# A nanobody against a NifU C-terminal domain

The starting design is a nanobody that rests all three CDR loops on a largely helical face of its target, a NIF system FeS cluster assembly NifU C-terminal domain-containing protein from a Deltaproteobacteria bacterium.

Target: MTATADGVVDQVVSQFNEIVKPDGGSVSFVSANDGILRVRYAPGKNEECETCVMTPEALAGMIKDMVMTLDPSITDVEVQS

Starting design: QVQLQESGGGLVQPGGSLRLSCAASGSSPYRISEGWYRQAPGKQREQVATIFFNGYLKYADSVKGRFTISRDNAKNTVYLQMNSLKPEDTAVYYCNARDLILGLPPLESWGQGTQVTVSS

Computed backbone of the complex, before any changes:
């Protein structure tokens, strides 16, 4: 059981990767510098529900809200699509 | 551990309404989302509506404008208001919750399911 800053970011990114996976997407870590967490988001394609695919902006906001609660050293989240 | 209890399913005529409830008990430090899935005979379980911890809402295309998900934090209960019901909405509806647990694998919890039948 670890609660380090790196461990928290990894868990949050991994959880959102699982959240977007049913819609054909993926989320992966890119960098964490100067309080900015950068992730790569491939939105994917969901032929059965196109609007189920989360926008990069919505994903960034959710990751930011969760990670900042758990690791205050992170002040912003940027999504690379 | 989190336990989920659904209620509110039943038989309804096309065009009718139902309200499903999902009461959660137990504790989790970091709730990510709560929502509703459904499964009709011979089909895969599909996402219906999800409410995230920060208020973001996600609806399947097939239910947008007809279904509304909401949460009552005081009662620790999530609702699905289903209006303008159609025969294709017939399915078992499952409540779902996803929780982040630091240092452990994430927790996904499911209710037992409640049957919704829309008779044509």
């Amino acid at each position: 059981m670890t609660a380090t800053a790196d461990g928290v970011v990894d868990q949050v990114v991994s959880q959102f990767n699982e959240i977007v996976k049913p819609d054909g997407g993926s989320v992966s870590f890119v960098s964490a510098n100067d309080g900015i967490l950068r992730v790569r988001y491939a939105p994917g394609k969901n032929e059965e529900c196109e609007t189920c695919v989360m926008t990069p902006e919505a994903l960034a906001g959710m990751i930011k809200d969760m990670v900042m609660t758990l690791d205050p050293s992170i002040t912003d989240v940027e999504v690379q699509s | 551990q989190v336990q989920l209890q659904e209620s509110g399913g039943g038989l309804v005529q096309p065009g009718g309404s139902l309200r499903l409830s999902c009461a959660a008990s137990g504790s989790s430090p970091y709730r990510i989302s709560e929502g509703w899935y459904r499964q009709a005979p011979g089909k895969q379980r599909e996402q219906v509506a999800t409410i995230f911890f920060n208020g973001y809402l996600k609806y399947a295309d097939s239910v947008k404008g007809r279904f509304t998900i909401s949460r009552d934090n005081a009662k620790n209960t999530v609702y699905l208001q289903m209006n303008s019901l159609k025969p294709e909405d017939t399915a078992v509806y499952y409540c779902n919750a996803r929780d982040l647990i630091l240092g452990l694998p994430p927790l996904e919890s499911w209710g037992q399911g409640t049957q919704v039948t829309v008779s044509s």

Numbering runs sequentially along each chain, without an antibody scheme. The binder's CDR2 aromatics F52, F53 and Y56 cover a hydrophobic patch formed by target I19, M54, M62 and M66, with CDR1 alongside. Binder K58 forms a salt bridge with target D23, and the CDR3 backbone hydrogen-bonds to target Q11.

All structures and binding outcomes here are computed, and none is measured. Each candidate is made from the running best and compared with it, and changes always refer to binder residues.

## 1. F53Y and L102H

F53 lies against target M62, D65 and M66, while L102 grazes target V8, Q11 and L70. The candidate ranks far worse, and the starting design stays. No reliable binding pose emerges. Both changes add polarity near hydrophobic surface, which may be costly, but their effects cannot be separated.

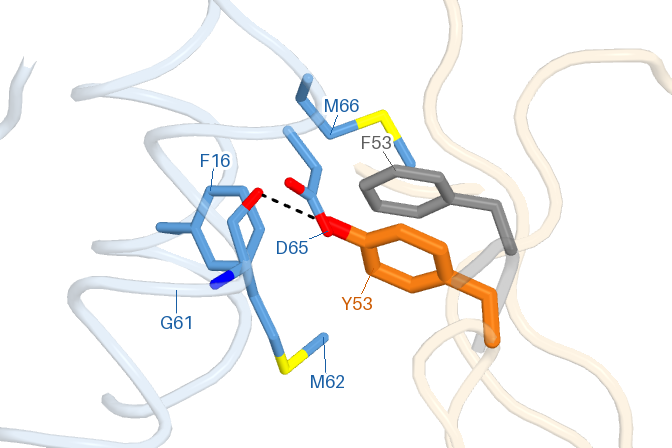
F53Y near target M62, D65 and M66, with the old side chain in gray, the new one in orange and target residues in blue. Each close-up shows one of several predicted models, with close polar atoms joined by dashes; some don't hold up in repeat predictions, and the text doesn't count them.

## 2. N54S, Y56F and L100W

N54 hydrogen-bonds to target D65, Y56 covers target M54, A58 and M62, and L100 touches target Q11. Predicted affinity decreases sharply, so the changes are dropped. The model cannot place this binder with confidence. Tryptophan may be too bulky at 100, though no contacts are available to test that idea.

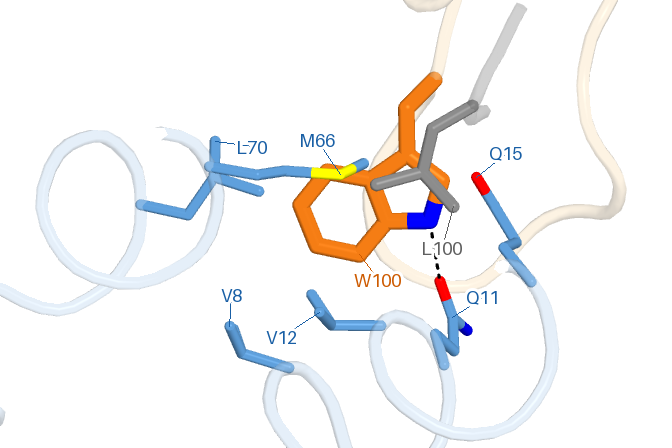
L100W beside target Q11, V12, M66 and L70.

## 3. Y30F, Y56W and L100F

Y30 rests on target L70, Y56 on target M54, A58 and M62, and L100 on target Q11. This candidate ranks better and becomes the running best.

F30 now meets target M66 and T69, W56 adds target V53, and F100 spans target Q11, V12, M66 and L70. Binder N54 gives up its hydrogen bond to target D65 and leans on M62. Broader hydrophobic burial probably outweighs that loss, although no single change can take the credit.

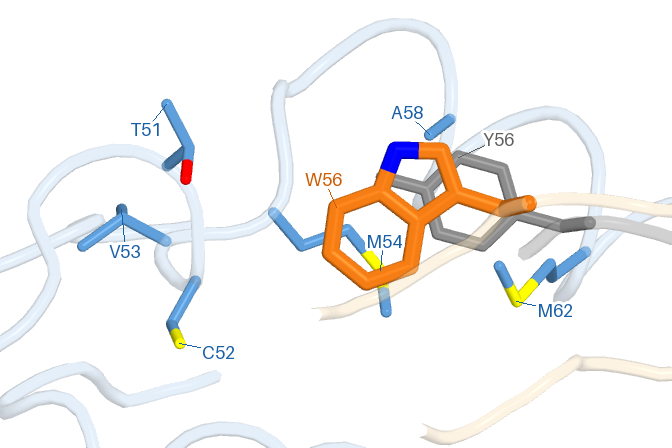
Y56W among target V53, M54, A58 and M62.

## 4. F100Y

F100 sits among target Q11, V12, M66 and L70. With a hydroxyl added, the design is expected to be a much weaker binder, and phenylalanine stays.

Y100 hydrogen-bonds to target Q11 but loses V12, and the backbone bond from binder I101 to Q11 disappears. Binder F52 and W56 also lose some packing. The hydroxyl seems to displace the ring from its hydrophobic seat, costing more than the new bond repays.

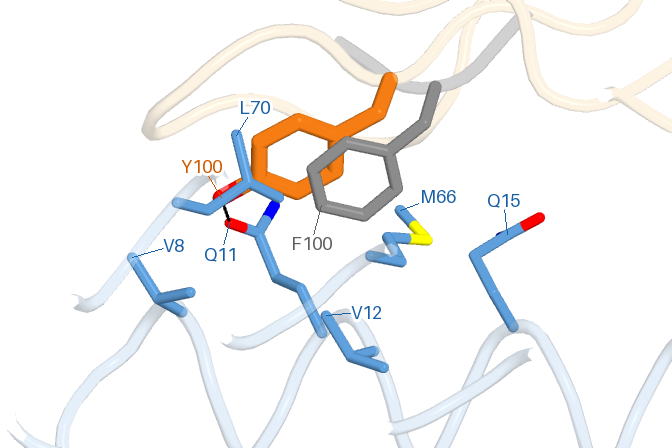
F100Y with target Q11, V12, M66 and L70.

## 5. N54S

N54 now touches only target M62. Predicted affinity increases with serine, and the change is carried forward.

S54 keeps the same contact, so the contacts do not explain the gain. A smaller side chain may fit more easily once the bond to target D65 is gone. The result also suggests that serine was not the main problem in candidate 2.

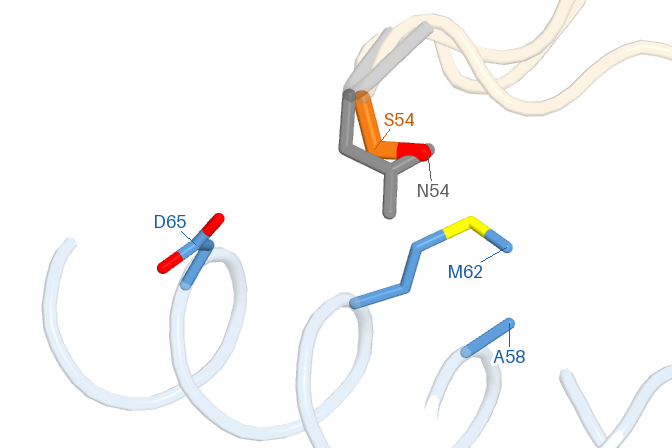
N54S near target A58, M62 and D65.

## 6. D99N and G103K

D99 has no lasting contact with the target, and G103 bonds to target Q11 through its backbone. The ranking is essentially unchanged, and neither change is kept. N99 only brushes target Q15, while K103 preserves the backbone bond, which needs no particular side chain.

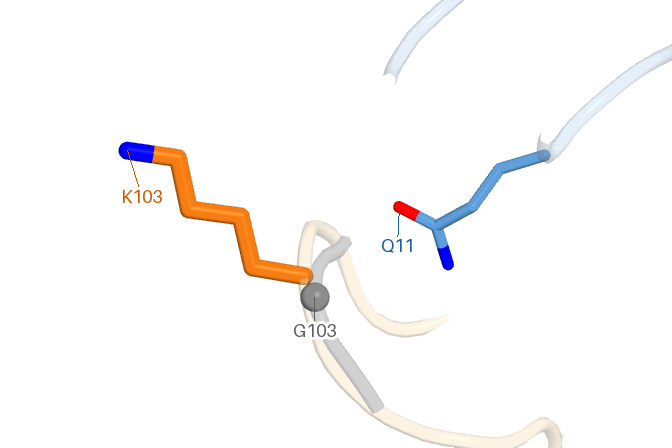
G103K next to target Q11.

## 7. K58Y

K58 pairs with target D23 and lies against target C52. The candidate is far inferior by the score and is set aside. It has no dependable pose. Tyrosine removes the positive charge and adds a rigid ring, so the lost salt bridge is a likely cause, perhaps together with crowding.

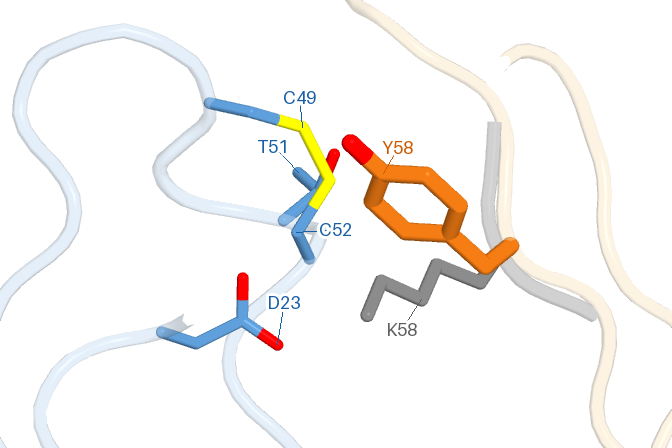
K58Y laid onto the earlier design's pose, with target D23, C49, T51 and C52.

## 8. F53A

F53 presses against target M62 and D65. Predicted affinity falls steeply with alanine, so the running best stands.

A53 makes no steady contact. Binder I32 also loses target Q15, and binder R98 loses target I19. A methyl group cannot fill the ring's space, and the wider losses suggest that the ring helps seat the other loops.

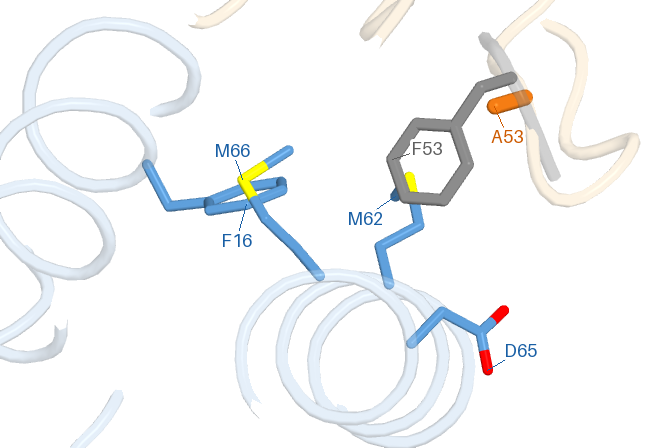
F53A facing target F16, M62, D65 and M66.

## 9. G103L

G103 contributes a backbone hydrogen bond to target Q11. Leucine ranks about level and is not adopted. It retains the bond and reaches target A3, but this peripheral contact appears to add little.

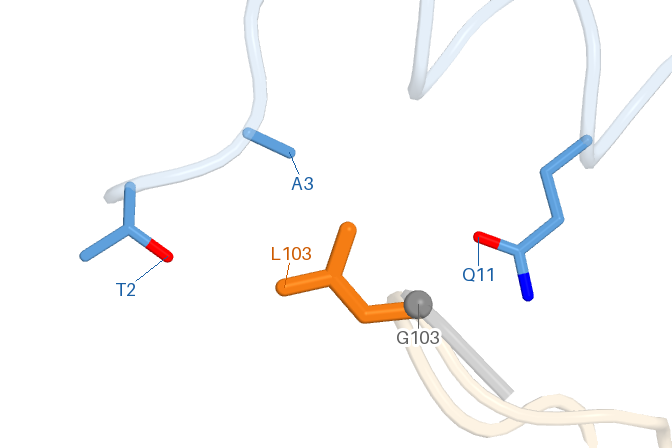
G103L near target T2, A3 and Q11.

## 10. Y59L and P106L

Y59 skims target C49, T51 and C52, and P106 rests on target Q15. The pair is superior by the score, giving a new running best.

Each leucine keeps its predecessor's contacts. Binder L104 gains a backbone hydrogen bond to target Q15, while binder R98 loses its bond to Q15 and its contact with target I19, and binder I32 leaves Q15. Removing proline may let CDR3 settle against the helix, though neither change is tested alone.

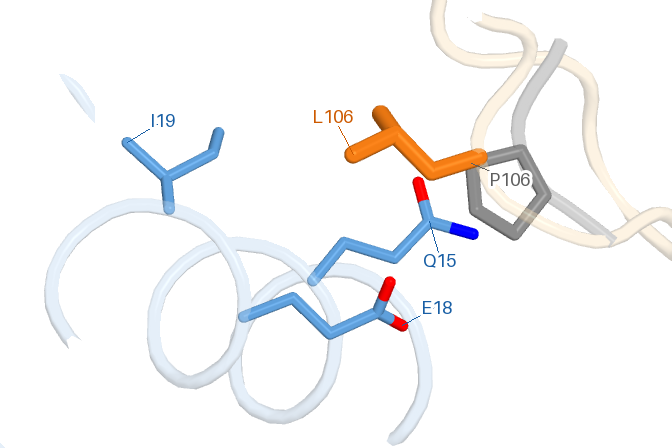
P106L alongside target Q15, E18 and I19.

## 11. F30H and F100L

F30 touches target M66 and T69, while F100 now spans target Q11, V12, Q15, M66 and L70. Predicted affinity holds about steady, and both phenylalanines stay.

L100 retains only target V12 and Q15. However, H30 touches target M66 and L70, binder L102 shifts from target V8 to L70, and binder I32 trades target M66 for F16. This repacking may compensate for the smaller side chain at 100.

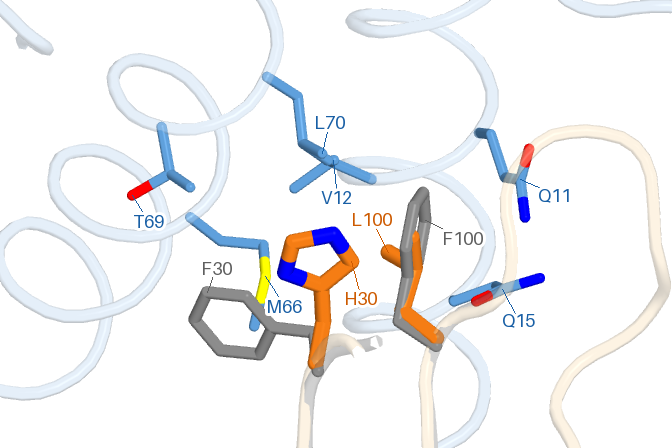
F100L and F30H with target V12, Q15, M66, T69 and L70.

## 12. I32L, F53T and L106F

I32 contacts target I19 and M66, F53 covers target M62, D65 and M66, and L106 lies on target Q15. A much weaker binder is predicted, and the changes are discarded.

T53 holds no lasting contact, L32 loses target I19, and F106 stays on Q15. Given the alanine result, losing the ring at 53 is the likeliest cause, though the other changes may contribute.

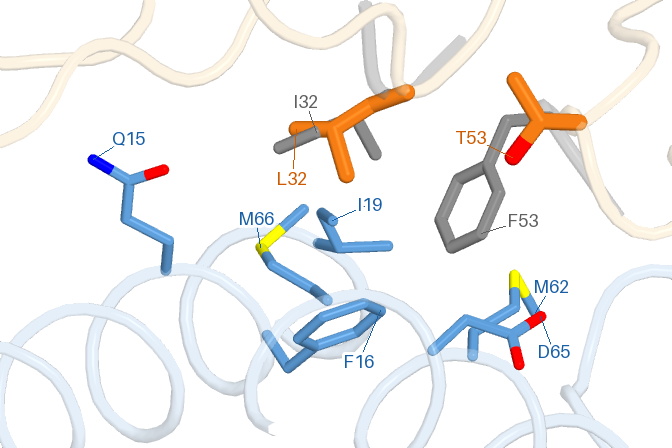
I32L and F53T near target I19, M62, D65 and M66.

## 13. G103F

G103 again meets target Q11 only through its backbone. The ranking hardly moves, so glycine remains. F103 keeps the bond and adds no packing. Lysine, leucine and phenylalanine are all tolerated, suggesting that this side chain has room to spare.

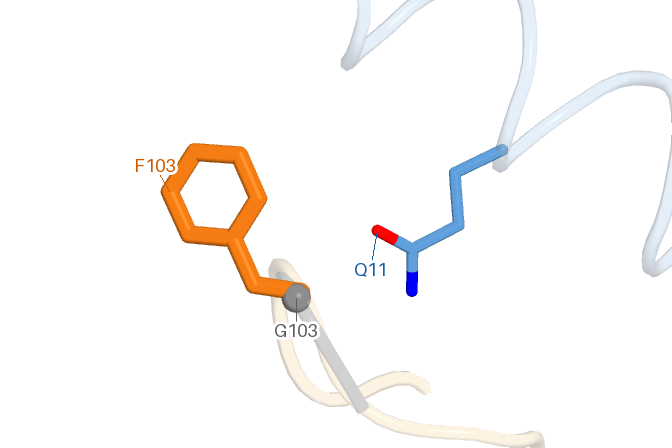
G103F beside target Q11.

## 14. F100I and L106E

F100 bridges target Q11, V12, Q15, M66 and L70, and L106 sits on target Q15. The candidate ranks far worse and is not carried forward.

I100 loses target Q11 and L70, E106 scarcely reaches Q15, and binder L104 loses its backbone bond to Q15. Glutamate may be unwelcome near target E18. Since leucine at 100 is tolerated in candidate 11, smaller size alone is an incomplete explanation.

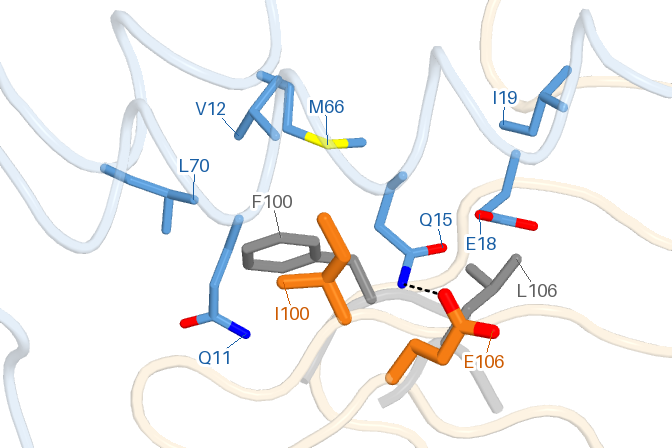
F100I and L106E with target Q11, V12, Q15, E18 and L70.

## 15. F53L and P105R

F53 lies across target M62, D65 and M66, and P105 grazes target Q15. Predicted affinity decreases greatly, leaving the running best in place.

L53 has no steady contact, while R105 stays marginal. Hydrophobicity alone seems insufficient at 53, where a flat ring may be needed, although replacing proline could also disturb CDR3.

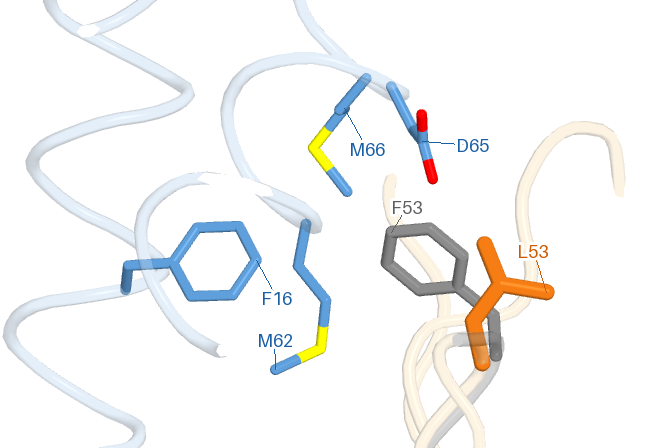
F53L opposite target F16, M62, D65 and M66.

## 16. L59F

L59 lightly brushes target C49, T51 and C52. The candidate is comparable by the score, and leucine stays. F59 is equally peripheral. This tolerance hints that P106L matters more in candidate 10, without proving it.

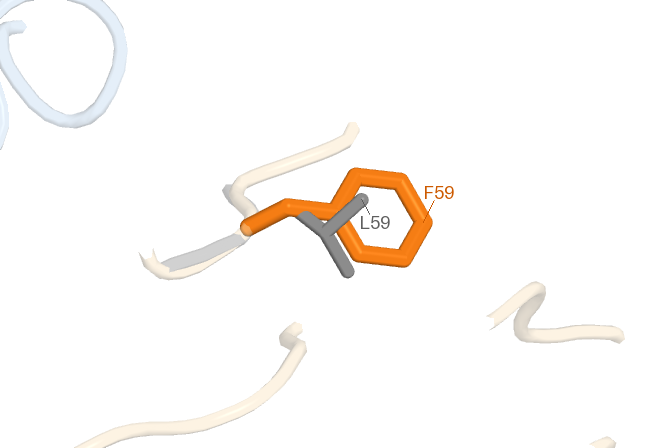
L59F, with no target residue close enough to be drawn.

## 17. F30I, F100Q and G103F

F30 meets target M66 and T69, F100 covers target Q11, V12, Q15, M66 and L70, and G103 bonds to target Q11. The design is expected to bind much more weakly and is dropped.

I30 and Q100 each retain only target M66, while F103 keeps its backbone bond and touches target G7. G103F is neutral alone, so the lost packing at 30 and 100 is probably responsible.

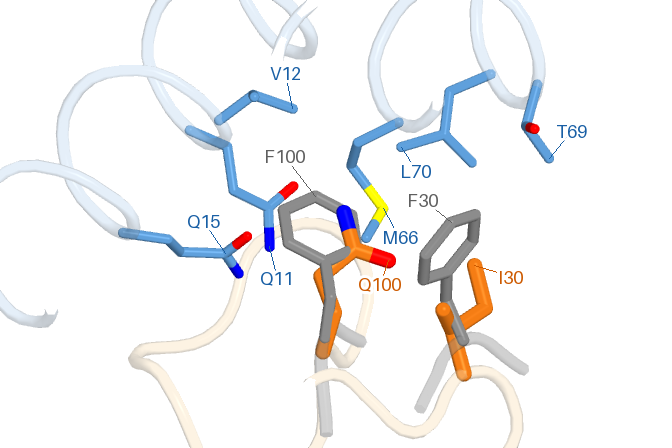
F100Q and F30I among target Q11, V12, M66, T69 and L70.

## What the target wants

The best design overall is candidate 10, carrying Y30F, N54S, Y56W, Y59L, L100F and P106L. It ranks far better than the start, and its interface is predicted with confidence.

Final design: QVQLQESGGGLVQPGGSLRLSCAASGSSPFRISEGWYRQAPGKQREQVATIFFSGWLKLADSVKGRFTISRDNAKNTVYLQMNSLKPEDTAVYYCNARDFILGLPLLESWGQGTQVTVSS

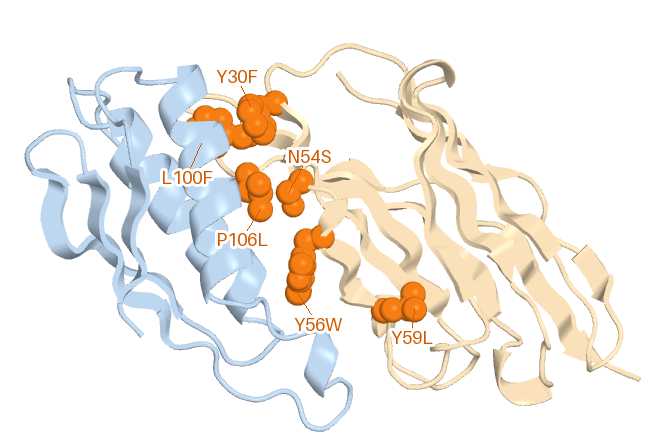
The final complex, with the target in pale blue, the binder in pale orange and side chains that differ from the start as orange spheres.

The predictions favor aromatic cover over the target's methionine-rich face. Binder F53 on target M62, D65 and M66 is the clearest case, as every candidate replacing it fares much worse. Binder F52 and W56 extend that cover over target I19, V53 and M54, supported by F30 and I32 on target M66. At binder position 100, phenylalanine suits the surface between target V12, M66 and L70, with leucine a tolerated alternative alongside H30.

Around this core, the predictions favor binder K58 opposite target D23, a small serine at 54, and a CDR3 backbone able to hydrogen-bond to target Q11 and Q15, with leucine at 106. Binder positions 59 and 103 tolerate substitution but offer little further gain. The changes to avoid are shrinking the side chain at 53, adding polar groups at 100 and giving up the lysine at 58. Acidic 106 is also suspect, though it is never tested alone.